Design review of a minibinder against a CheW-like domain-containing protein

One valine stands out on the target, a CheW-like domain-containing protein. It sits in a strand, offering its backbone to a loop of the 77-residue starting minibinder and its side chain to that loop and a helix. All structures and binding effects here are inferred by computation, not observed.

Target sequence: MIEERTVAEDETETFVIFRLGDEEFGVDVMNIKEIAKLSTITRVPRSPDFIEGVINLRGCLATVINLRKRFGFVPKEIDSDSRIIIAESEGKAFGMLVDAATAVLRIPVSDIETTPEMVTTEISKEHLKGVGKVGDRLIILLDLKHVLAENENEIEEIKEVYK

Starting binder: HPNYIPLNIEVEDTKDLNPSLIISMVVAELDDFDYPDPKKEGKKYYGIAIRISDGTKFKLTAKIKDGKLYYSLEELQ

Modelled complex:
């Protein structure tokens, strides 16, 4: 009668991987609808600095958050590698402007540290799901529910104005 | 037997990857293309890509092989 010493460590989570500067970040793939190219962001007058604008994706509007500005990174000019990650959480959609979108990776749950002591960036701990290890790479995993919740009023009000 | 072109995008294939995610990652690497309504059929992802400069339509197909994303374009008549 053996089979019970199971150690189910094959559970994985899948993340879309992106960069801000030299840092790699991940967001749960189940919350991601698509990756958009940056040719069509419409600026919104008098919005907070971290709101890049609004993008229209085949008739659907998404407010775009500039993640560098939102997290206190040094601002960067948009270039040909820049991407907008279109996310949805709790029925609400928004975009995240990032330096590059580079991978979709599976990370074993056992390789995710949910309370990392070395989070010394300006990114608030409530924005973090944890830190994933992939080989020699450390990937900062964001909690999209908290990112959305903190910015919900701005995201939704802007979309109403541009309807 | 289309000619597939590799992209420098790591993708670990997993069940239930959103076709819009995969196709959008391919299209974002291409200049001058738009795409509507991507779909998945079996292990391949596909959609109609439209070359913006002249409106020419292509069948865009993407697949994941050995942890890398590949695509192919086939002009539609």

That valine is target V104. Binder loop residues E10 to E12 run alongside it, making backbone hydrogen bonds with target T102 and V104. On the binder's first helix, L21, S24 and M25 gather around target I35. Salt bridges join binder E10, E29 and D31 to target R137, R83 and K37, respectively. Each round mutates the binder, beginning from the current lead, which at first is the starting design.

Round 1 looks at E10K/E12D/E29T, and the predicted call is little change in binding. Binder K10 and D12 keep the loop's backbone hydrogen bonds, while the salt bridges to target R137 and R83 disappear. Those charge pairs seem dispensable in this combination. The starting design stays.

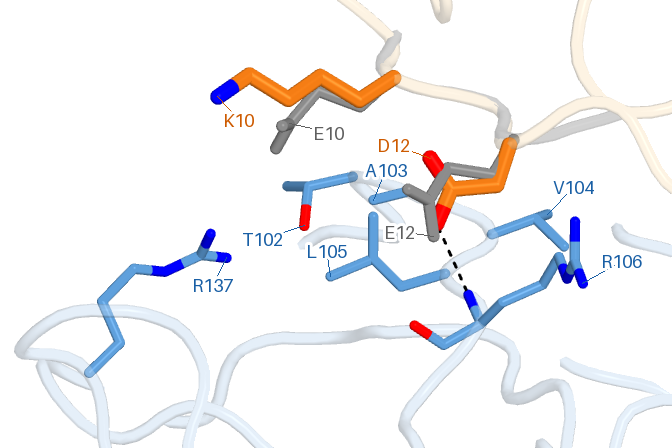
E10K and E12D beside target T102 to R106 and R137, with old side chains in gray, new ones in orange and target residues in blue. In every panel, a dashed line is a polar contact in that particular model; only those that persist from model to model count as bonds in the text.

For round 2, the model suggests that L17I/A28I/E29A leaves affinity far lower than before. Binder I28 spreads over target I35, A36, K37 and R83, A29 loses the salt bridge, and I17 remains peripheral. Binder L21 also loses target V16, and E10 its hydrogen bond to target T102. A branched residue at 28 may shift the helix, though no mutation is isolated.

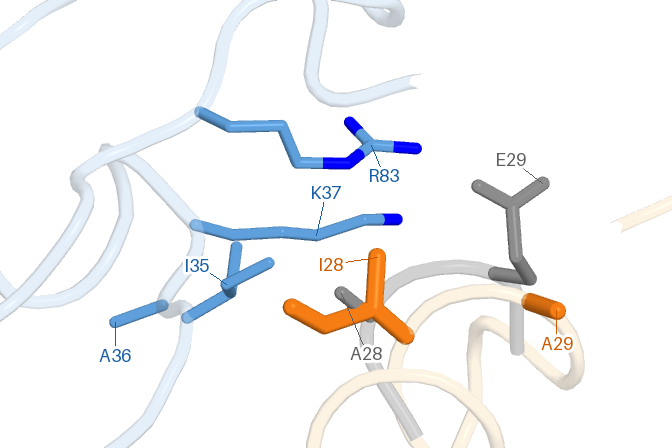
A28I and E29A with target I35, A36, K37 and R83.

Under L17T/E29W/D31Y in round 3, predicted affinity drops sharply. Neither aromatic replaces the salt bridge it removes: binder W29 only grazes target R83, and Y31 finds no lasting partner. Binder T17 hardly reaches the target. Since the R83 bridge was spared in round 1, suspicion falls on the lost K37 bridge, the added bulk or the change at 17.

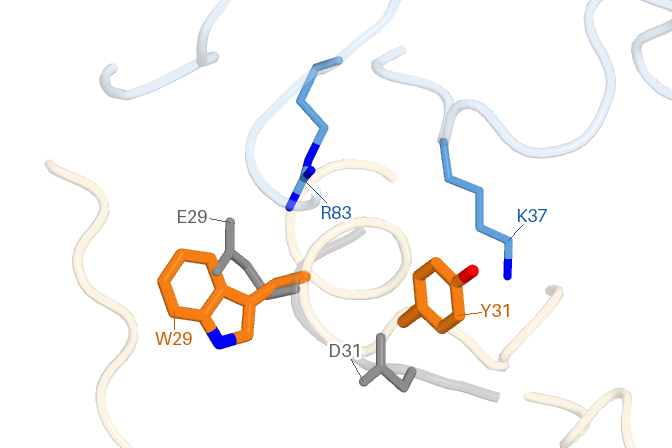
D31Y and E29W with target K37 and R83.

Round 4 tests E10Q, with binding predicted to stay about the same. The glutamine gives up the salt bridge to target R137 and packing on A103, but keeps the backbone bonds to T102 and V104. As with lysine, the main chain appears to matter more than the charge. The lead is unchanged.

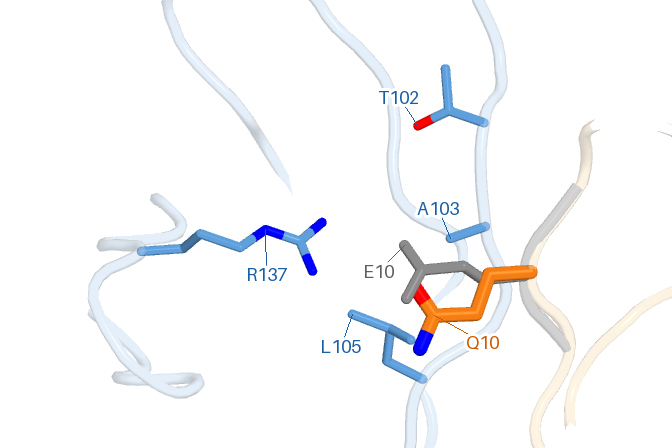
E10Q with target T102, A103, L105 and R137.

In round 5, the model suggests that E12M raises affinity. Methionine keeps the backbone pairing with target V104 and the packing on L105 and R106, while losing a hydrogen bond to the R106 backbone. An uncharged chain may lie more comfortably against the leucine and the arginine's aliphatic stem, but no new contact accounts for the gain. E12M becomes the current lead.

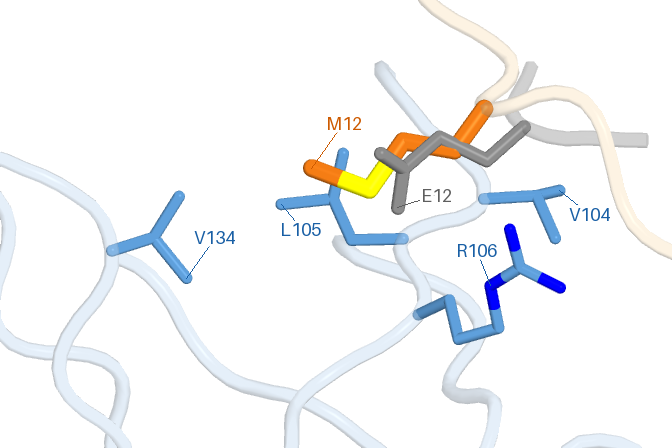
E12M with target V104, L105, R106 and V134.

With S20R in round 6, computed affinity holds steady. The binder's serine only skims target K33 and E34, whereas arginine packs against E34 and brings its positive charge near target R58. Packing and repulsion may cancel, and the mutation is not kept.

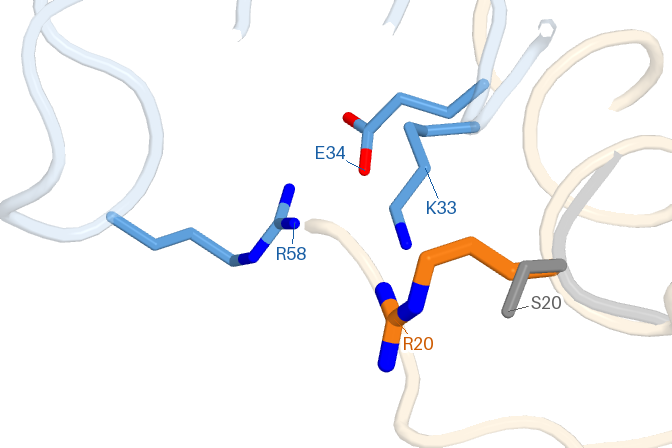
S20R with target K33, E34 and R58.

Round 7 tries V11I/M12W/A28V, and the predicted call is a large loss of binding. No reliable bound structure emerges, so there are no new contacts to read. In the current lead, binder V11 lies on target V104, M12 on L105 and R106, and A28 on R83. Enlarging all three may crowd the interface.

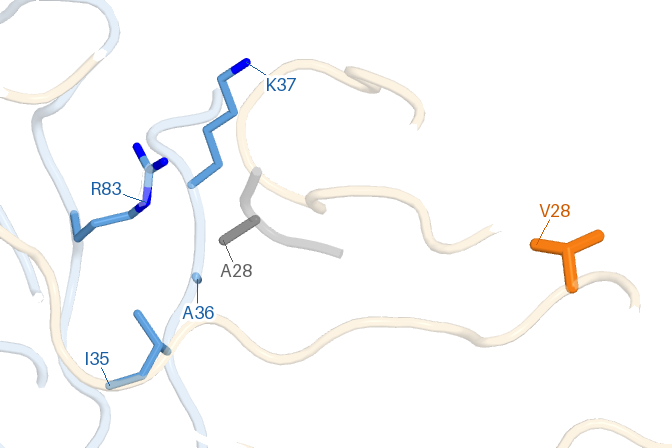
A28V laid onto the earlier design's pose, with target I35, A36, K37 and R83.

The model suggests that L21N, in round 8, leaves affinity much lower. Binder L21 packs on target V16 and I35, and asparagine loses both, touching I32 instead. Small gains by binder S20 and M25 do not compensate. This single mutation argues that the greasy patch needs a hydrophobic partner, since an amide there is costly to strip of water.

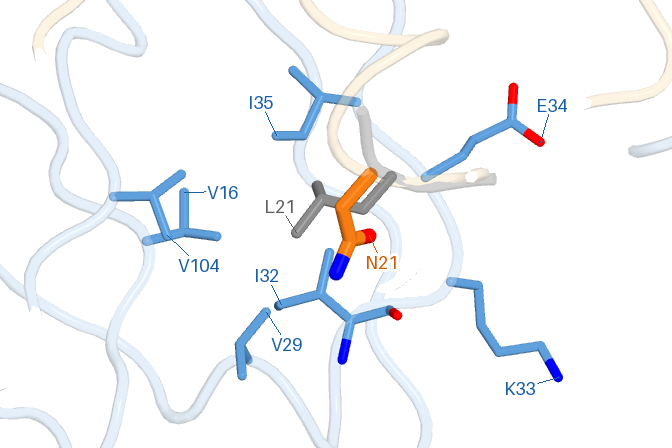
L21N with target V16, I32, I35, V104 and their neighbors.

Under S24R in round 9, predicted affinity falls steeply. The binder's serine packs on target I35 and hydrogen bonds to its backbone. Arginine trades both for a salt bridge with target E34 and comes near R58, which loses its packing with binder Y35. Arginine at 20 approaches R58 without penalty, so the likelier cause is losing a small, snug hydroxyl.

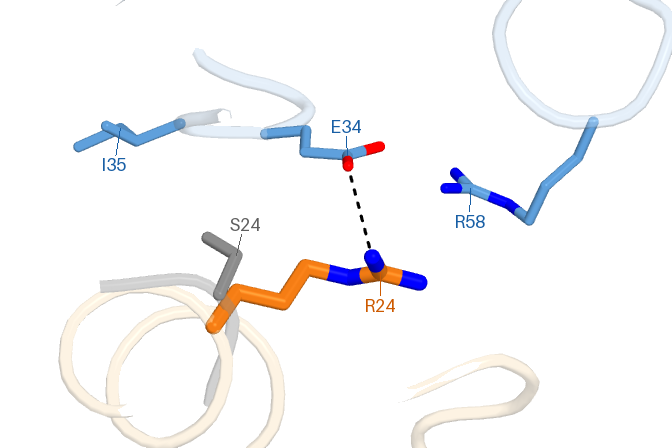
S24R with target E34, I35 and R58.

Round 10 examines M12V/T14W/L21D, and binding is predicted to weaken greatly. The complex cannot be placed with confidence. Aspartate at binder 21 would face target V16 and I35 with a charge, a plausible culprit after L21N. The shorter residue at 12 and the bulky one at 14, formerly just brushing target R106, may also contribute.

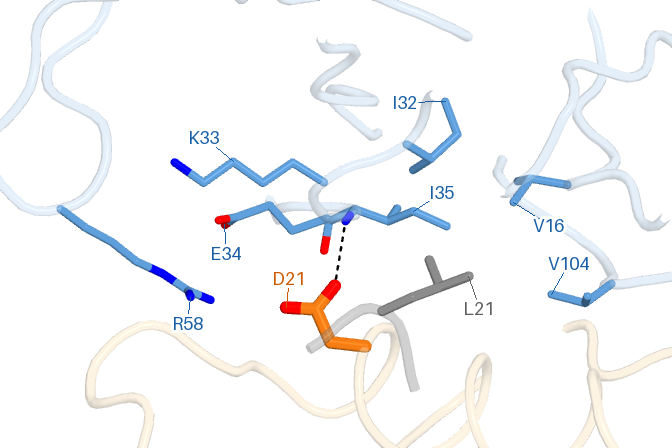
L21D with target V16, I32 to I35, R58 and V104.

For round 11, the model puts affinity far lower with D13S/E29D/D31N. Binder S13 loses a hydrogen bond with target R106, D29 still pairs with R83, and N31 reduces the K37 salt bridge to a hydrogen bond. Binder M12 even gains a backbone bond to target R106. These modest changes do not readily explain so large a drop, although the acid at 31 is missing again.

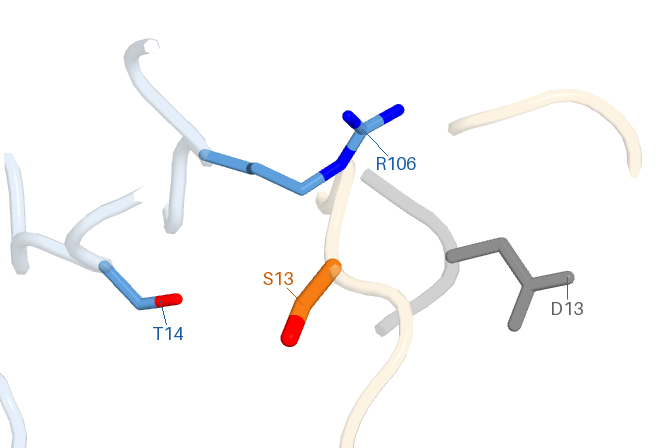
D13S with target T14 and R106.

Under M12Q/S20R/P36E in round 12, predicted affinity goes up. Binder Q12 packs as methionine does and restores the hydrogen bond to the target R106 backbone. Binder R20 lies on target E34, and E36 makes no lasting contact. Nearby, binder D34 gains a salt bridge with target R58, and Y35 a hydrogen bond with target E34. Replacing proline might let that binder strand settle, but credit cannot be assigned, and S20R alone was neutral. All three mutations enter the current lead.

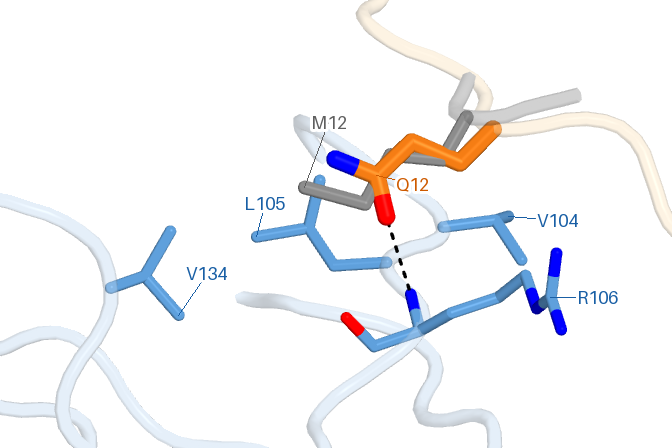
M12Q with target V104, L105, R106 and V134.

Round 13 looks at A28E, and the predicted call is no real change in binding. The glutamate keeps the backbone hydrogen bond to target R83, reaches I35 and forms a salt bridge with K37, while binder D31 loses its own bridge to that lysine. One acid seems simply to replace another. Alanine stays.

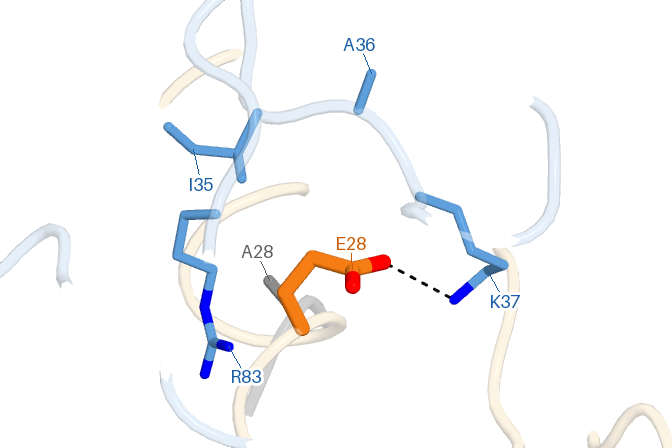
A28E with target I35, A36, K37 and R83.

In round 14, the model suggests that E10A/V11A/S24W leaves affinity far below the current lead's. It finds no dependable binding mode. The alanines would remove side-chain contact with target A103 to L105, and tryptophan would fill the space where serine meets the I35 backbone. Crowding at binder 24 fits the S24R result, though it is not isolated here.

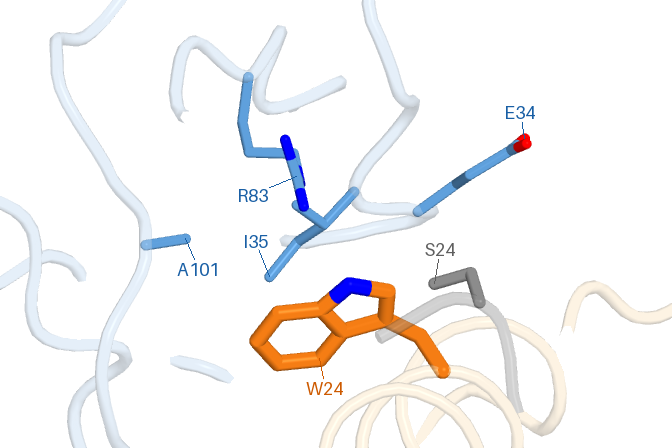
S24W with target E34, I35, R83 and A101.

With N8S/V11E/D34S in round 15, computed affinity goes down. Binder E11 leaves target V104, and S34 loses the salt bridge to target R58. The loop appears to slip along the target strand: binder S8 now hydrogen bonds with target T102 and V104, I9 covers V104, and E10 loses T102, A103 and R137. Replacing the hydrophobic valine with a charge could drive that slip.

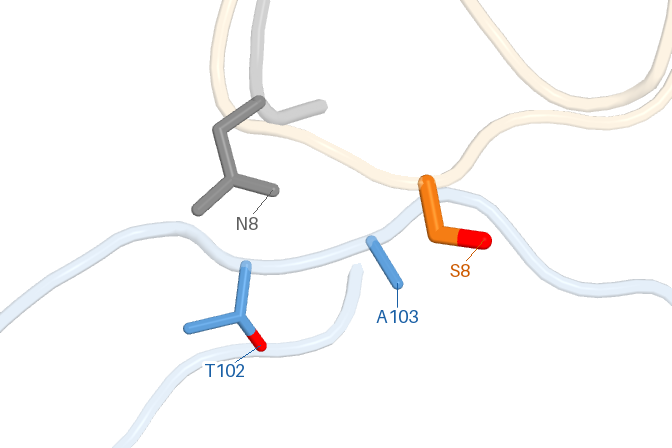
N8S with target T102 and A103, with the old binder laid onto the new pose.

Round 16 tests M25W, and binding is predicted to remain about level. Tryptophan keeps methionine's contacts with target I35 and V104 and extends to V16 and A101 through A103. Meanwhile binder L21 loses target V16, S24 its packing on I35, and A28 its packing on R83. The ring seems to fit at its neighbors' expense, and methionine is retained.

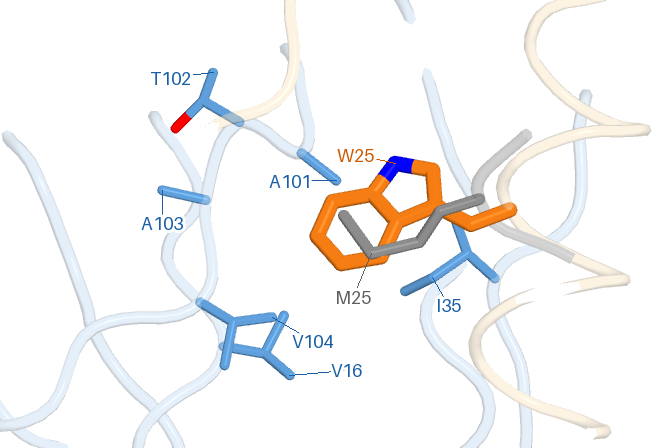
M25W with target V16, I35 and A101 to V104.

The model suggests that I9Q/E29F/Y35K, in round 17, lowers affinity considerably. Binder K35 forms a salt bridge with target E34 but loses tyrosine's packing and hydrogen bond with R58, which also parts from binder D34. Binder F29 scarcely meets target R83, Q9 stays marginal, and E10 loses its bond to target T102. Several parts of the interface loosen, so the tyrosine is only one suspect.

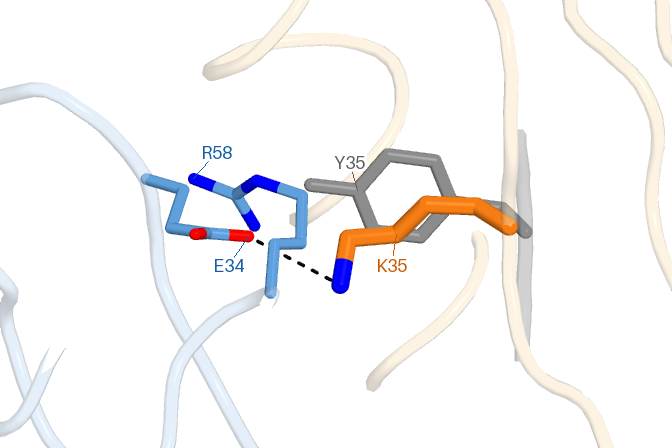
Y35K with target E34 and R58.

Under E10R/D13S/D34Q in round 18, predicted affinity holds steady. Binder R10 keeps only its backbone bonds to target T102 and V104, S13 stays at the margin, and Q34 gives up the R58 salt bridge. This tolerance shifts suspicion toward the other mutations in rounds 11 and 15. The current lead stands.

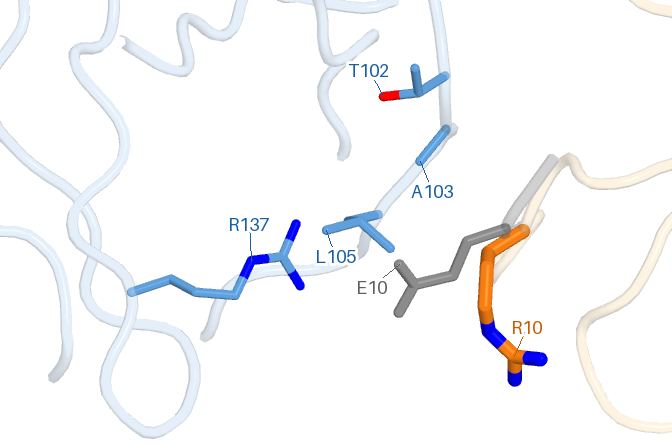
E10R with target T102, A103, L105 and R137.

Round 19 tries E10I/S24V/M25F, and the predicted call is much weaker binding. No trustworthy complex results. Binder position 10 has accepted several long polar residues and 25 a larger aromatic, which points tentatively to S24V. Valine is small but branched, and cannot hydrogen bond to the target I35 backbone through its side chain.

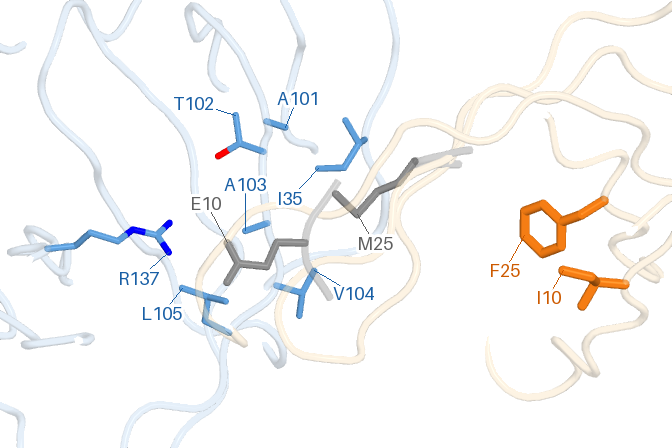
E10I and M25F laid onto the earlier design's pose, with target I35, A101 to L105 and R137.

The best design overall is the one from round 12, carrying E12Q/S20R/P36E relative to the start. It is predicted to bind far better than the starting design, with a confidently modelled interface.

Final binder: HPNYIPLNIEVQDTKDLNPRLIISMVVAELDDFDYEDPKKEGKKYYGIAIRISDGTKFKLTAKIKDGKLYYSLEELQ

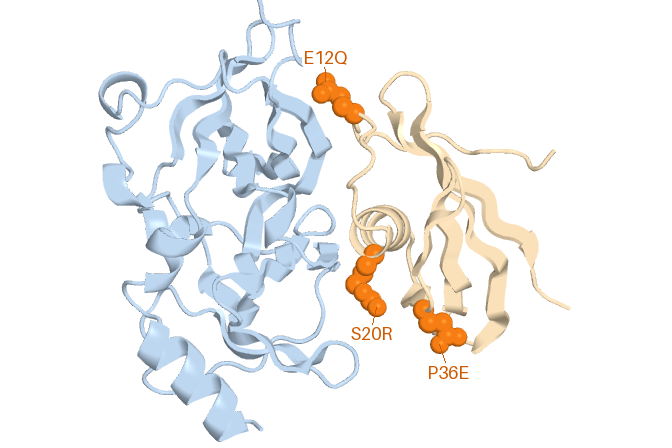
The final complex, with the target in pale blue, the binder in pale orange and side chains that differ from the start as orange spheres.

The predictions favor a binder that pairs its backbone with the target strand around V104 and covers the hydrophobic surface of V16, I35 and V104. The best-supported side chains, each tested by a single mutation, are leucine at binder 21 and serine at 24, whose hydroxyl meets the target I35 backbone. Binder 25 suits a large hydrophobic residue, either methionine or tryptophan. In the binder loop, 10 accepts long polar residues of either charge, 11 is probably best left as valine, and 12 does best with unbranched, uncharged glutamine or methionine.

Around this core, the predictions more tentatively favor alanine or glutamate at binder 28, an acid within reach of target K37, and tyrosine at binder 35 against target E34 and R58. The salt bridges to target R137, R83 and R58 can each be lost with little computed cost. They weigh against polar residues at binder 21, anything larger than serine at 24 and, from combined mutations only, a charge at 11 or beta-branched residues at 28. A new salt bridge is not expected to repay lost packing at target I35.